# Editing a minibinder against an RNA 2',3'-cyclic phosphodiesterase

Target, the Psychrilyobacter enzyme: MESENKKDLYFIGILPPENLLAEIKKFKKACMKKFNSKRALRLPAHITLVSPFHSEEEKIISLKSALKETLKKDIAVVLNGFSYFGKRVIYIAVEENKELLRLKKNVDDEISKEHKIKSKEADFIPHITIASKDLTEENFTLAWEYFKDIEYKKKFKAEKIIIFKLKDSGWEKFISL

Starting binder, 70 residues in three helices: NLDEEFSDREREELEDLLEFFEEQGENMSEEELEEYFGEIMRDIFENMDPKFAKKFLAYIYKAIKKLLAR

Binder helix 1 lies across the target's nonpolar L9, F11, L43 and W171, near its basic R39, R42, R88 and K133. Helix 2 meets target H54 and the loop around K118. All structures and binding effects here are predicted in silico, not measured.

## 1. F20->W/E23->A/M48->E

Binder F20 rests against target F11, L43, T48, S51 and P52, E23 hydrogen-bonds to target H127 and T129, and M48 touches target H54. This mutant is predicted to bind far less tightly than the running best, the starting design. No reliable complex emerges. Crowding by tryptophan or lost hydrogen bonds could be responsible, but the edits cannot be separated.

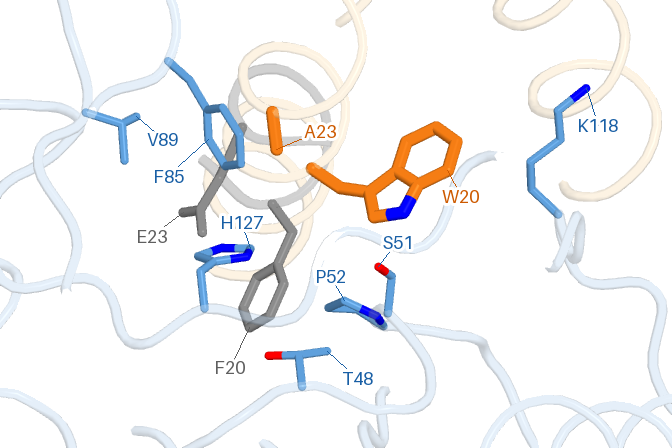
F20->W and E23->A near target S51, P52 and H127, with old side chains gray, new ones orange and target residues blue. These views use one predicted model apiece and draw its polar contacts as dashes; only those that persist from model to model count as bonds in the text.

## 2. E13->F

Binder E13 lies against target L9 and L166 and hydrogen-bonds to H54. The computed effect on binding is strongly unfavorable. The binder's placement becomes uncertain. Despite the neighboring leucines, a bulky ring probably cannot replace a flexible chain with a polar tip.

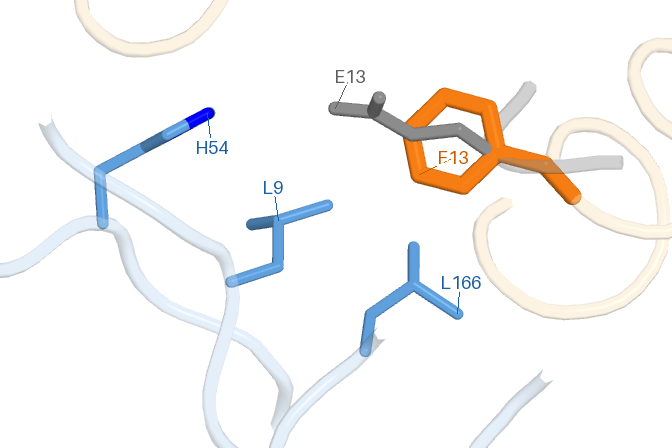
E13->F with target L9, H54 and L166.

## 3. E22->R

Binder E22 forms a salt bridge with target R88. Against the running best, E22->R is predicted to make a far poorer binder. There is no trustworthy pose to inspect, but reversing the charge likely turns attraction into repulsion.

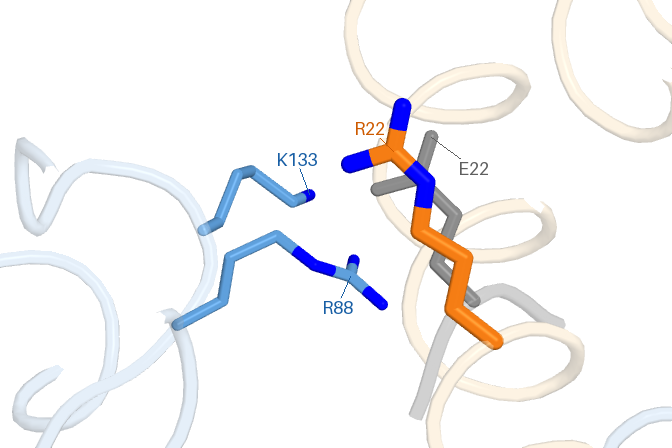
E22->R with target R88 and K133.

## 4. E19->D

Binder E19 pairs with target R39, hydrogen-bonds to S132 and touches K133. The predicted effect is strongly favorable, and this mutant becomes the running best. D19 gives up S132 but forms salt bridges with both R39 and K133. Being one methylene shorter, it plausibly holds its charge better between the two.

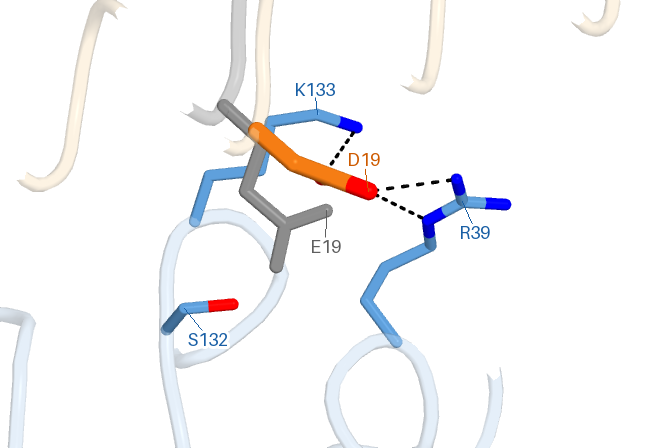
E19->D with target R39, S132 and K133.

## 5. L18->E

Binder L18 leans on target K133. The mutant binds far less tightly than the running best in the model. E18 forms a salt bridge with K133, but binder E15 and E22 lose their contacts with that lysine, and E15 turns to target R39. The new acid may merely compete for an occupied partner while sacrificing nonpolar packing.

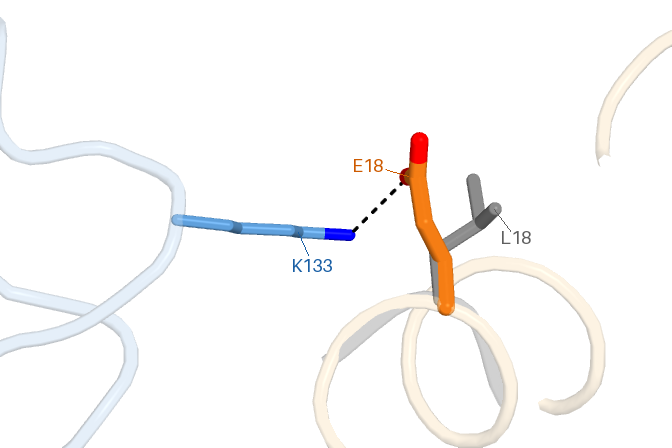
E18 replacing L18 beside target K133.

## 6. R9->K/D16->A/D43->F

Binder R9 pairs with target D8 and D168, D16 with R39 and R42, and D43 hydrogen-bonds to target H54. The computed call is strongly unfavorable. K9 keeps D8 but loses D168, while A16 and F43 offer only packing. Stripping so many polar links is a likely cause, though no single edit can be blamed.

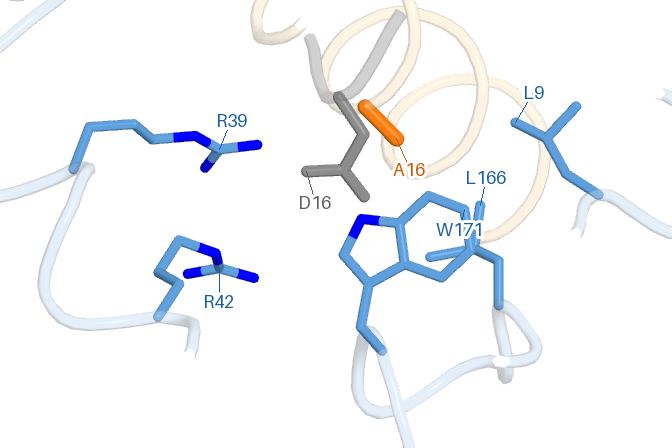
D16->A with target R39, R42, L166 and W171.

## 7. E39->M

Binder E39 hydrogen-bonds to the target backbone at K118 and S119. Predicted binding is essentially unchanged, and the running best stays. M39 lies against target I117 and K118, and binder E35 gains a salt bridge to target K120, perhaps offsetting the lost hydrogen bonds.

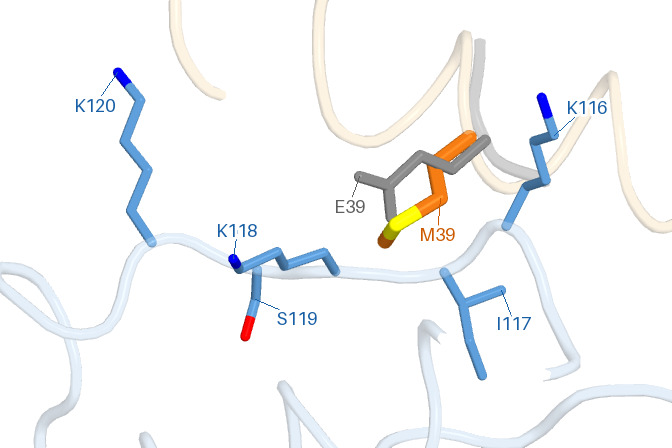
E39->M with target I117, K118 and S119.

## 8. E15->K

Binder E15 makes a salt bridge with target K133. The predicted effect is unfavorable. K15 only grazes target R39 and K133, as might be expected of a positive side chain facing two others.

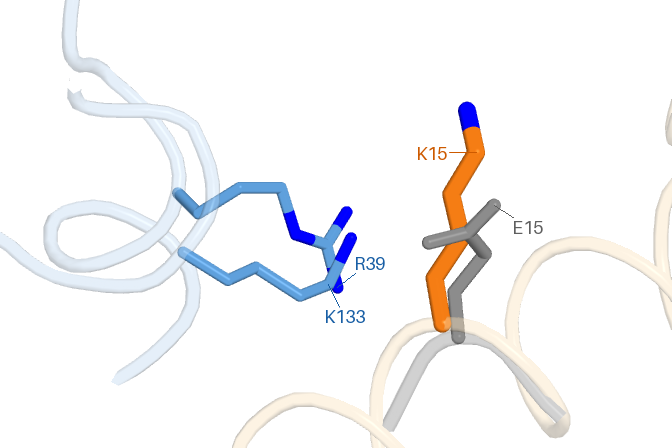
E15->K with target R39 and K133.

## 9. E13->D

Binder E13 still reaches target L9, L166 and H54. The mutant is expected to bind less tightly than the running best. D13 merely brushes target L166 and K167, and binder R9 loses both salt bridges. Aspartate seems too short; together with E13->F, this suggests the position needs both reach and polarity.

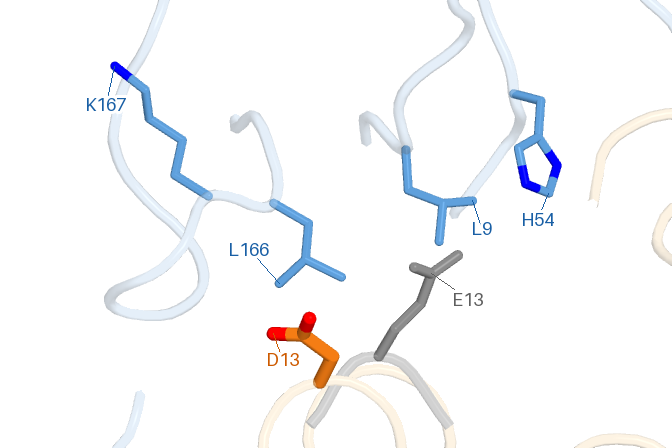
E13->D with target L9, H54, L166 and K167.

## 10. D43->G

Binder D43, in helix 2, touches target F53 and hydrogen-bonds to both the backbone and side chain of H54. The computed effect is strongly unfavorable. G43 scarcely meets H54, and binder E13 also loses its bond to that histidine. Glycine probably removes an anchor and may loosen the helix too.

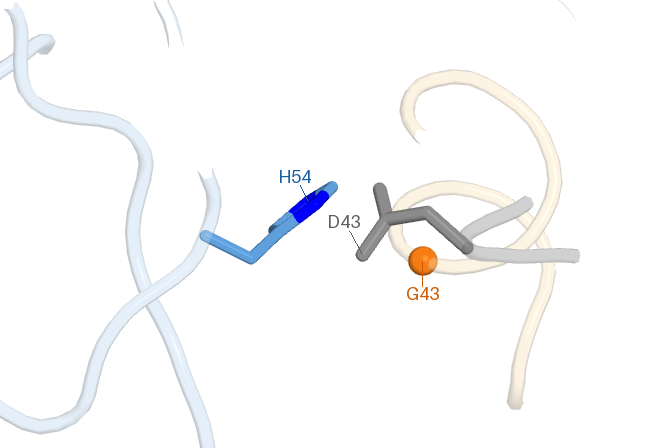
D43->G near target H54, with the old binder laid onto the new pose.

## 11. E12->R/D16->E/N27->A

Binder E12 pairs with target R42, D16 pairs with R39 and R42 and hydrogen-bonds to W171, and N27 touches target F85. The edits are predicted to make a better binder, and all three enter the running best.

R12 forms a salt bridge with target D168, which binder R9 releases. E16 keeps the aspartate's links and adds packing on R42 and L166, while A27 still touches F85. Binder D19 now also pairs with target R42. Better charge matching may explain the gain, but no edit is isolated.

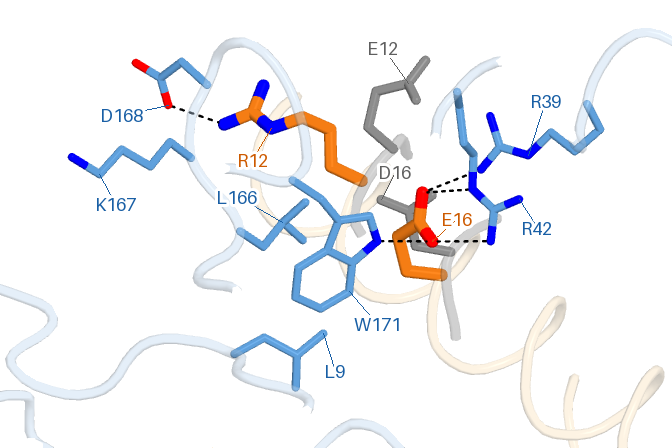
D16->E and E12->R with target R39, R42, D168 and W171.

## 12. E23->Y

Binder E23 touches target V89 and hydrogen-bonds to H127 and T129. The predicted effect is strongly unfavorable. Y23 retains only V89, and binder F20 slips off target L43. The polar pair appears to need a carboxylate, which the alanine in mutant 1 also lacks.

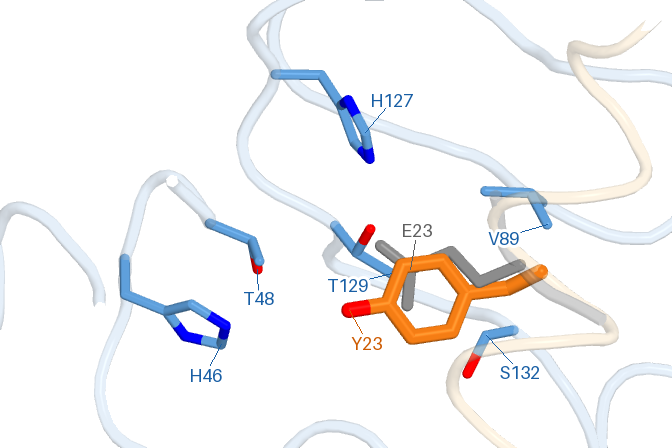
E23->Y with target V89, H127 and T129.

## 13. I64->K

Binder I64, in helix 3, has no lasting contact with the target. The mutant is predicted to bind more tightly and becomes the running best. K64 has no lasting contact either, so the interface does not explain the gain.

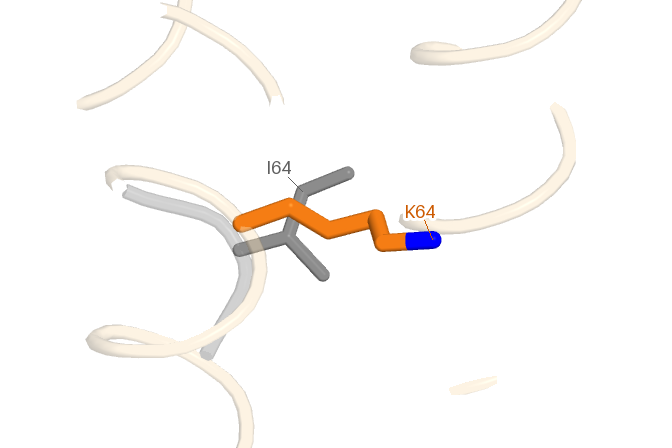
I64->K, with no target residue close enough to draw.

## 14. R9->K/E26->Y/I60->A

Binder R9 links to target D8 and the K7 backbone, E26 lies on target F85, R88 and V89, and I60 makes no steady target contact. The computed call is unfavorable. K9 preserves both links, Y26 loses V89, and binder E23 loses its bond to target H127. Tyrosine may disturb this patch, or A60 may weaken the fold.

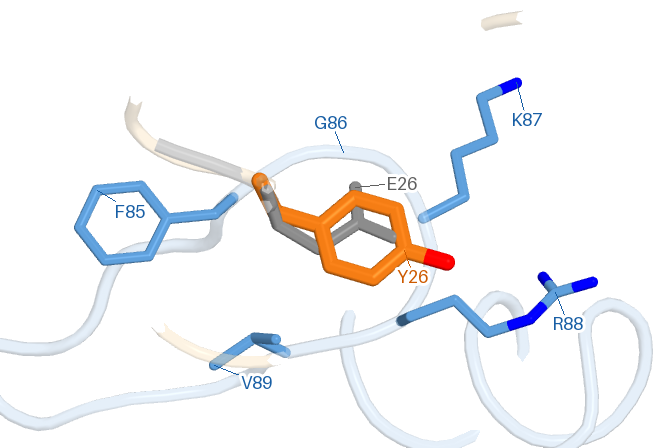
E26->Y with target F85, R88 and V89.

## 15. E32->G/E39->M/D43->F

Binder E32 sits beside the like-charged target D123, E39 touches target K118, and D43 hydrogen-bonds to target H54. The edits are predicted to leave a poorer binder. G32 hardly reaches D123, M39 meets I117 and K118, and F43 keeps only F53. Since E39->M alone is neutral earlier, the lost H54 bonds or the helical glycine are likelier causes.

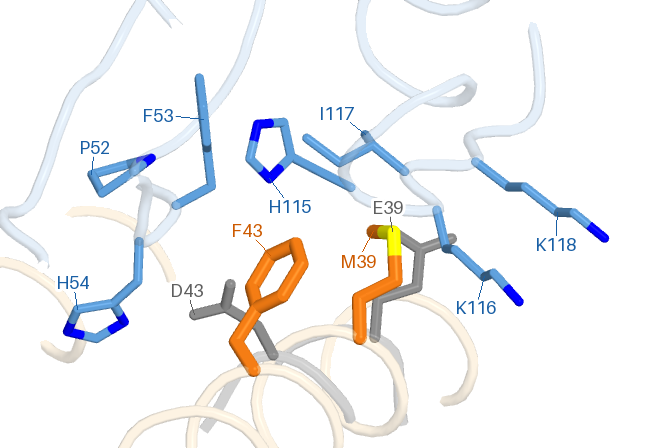
D43->F and E39->M with target F53, H54, I117 and K118.

## 16. D19->E/E22->R/E35->S

Binder D19 pairs with target R39, R42 and K133, E22 touches K133, and E35 pairs with target K120. The predicted effect is strongly unfavorable, and no dependable pose results. Undoing the gain of mutant 4 and repeating the charge reversal of mutant 3 probably both contribute; the share of S35 is unknown.

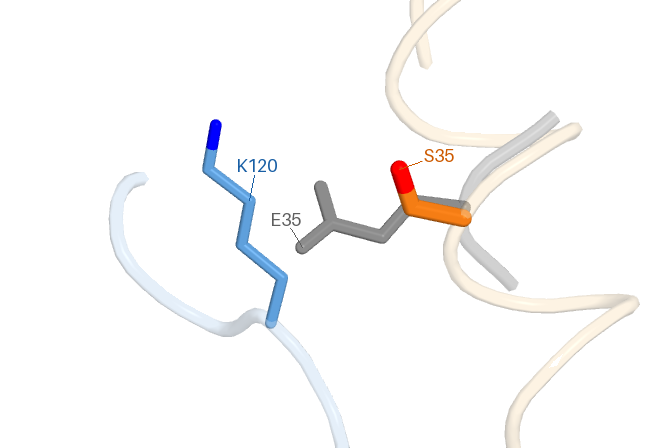
E35->S near target K120, with the mutant laid onto the earlier design's pose.

## The final design

The overall best is mutant 13: NLDEEFSDRERRELEELLDFFEEQGEAMSEEELEEYFGEIMRDIFENMDPKFAKKFLAYIYKAKKKLLAR

It carries E12->R/D16->E/E19->D/N27->A/I64->K and is predicted to bind far better than the start, with a confidently modelled interface.

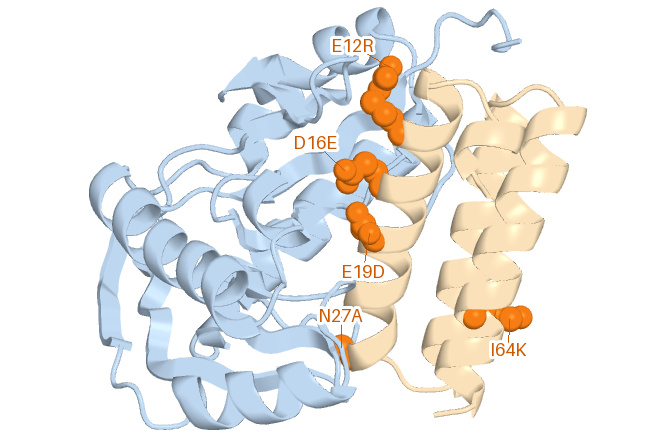
The final complex, target pale blue and binder pale orange, with side chains that differ from the start as orange spheres.

## What this target wants

The predictions favor acids on helix 1 facing target R39, R42 and K133: aspartate at binder position 19, and glutamate at 16, although the latter arrives in a group with R12, which meets target D168. Length matters case by case, since shortening helps at 19 but hurts at 13.

They also favor keeping polar anchors, with binder E13 and D43 on target H54, and binder E23 on target H127 and T129. Binder F20 fills the nonpolar patch around target F11, L43 and P52, though it is never varied alone. Position 39 tolerates methionine, and lysine at 64 helps for unclear reasons.

The predictions argue against positive charge at binder positions 15 and 22, aromatic rings at 13 and 23, glycine at 43, and trading L18 for another acid, even one that makes a salt bridge.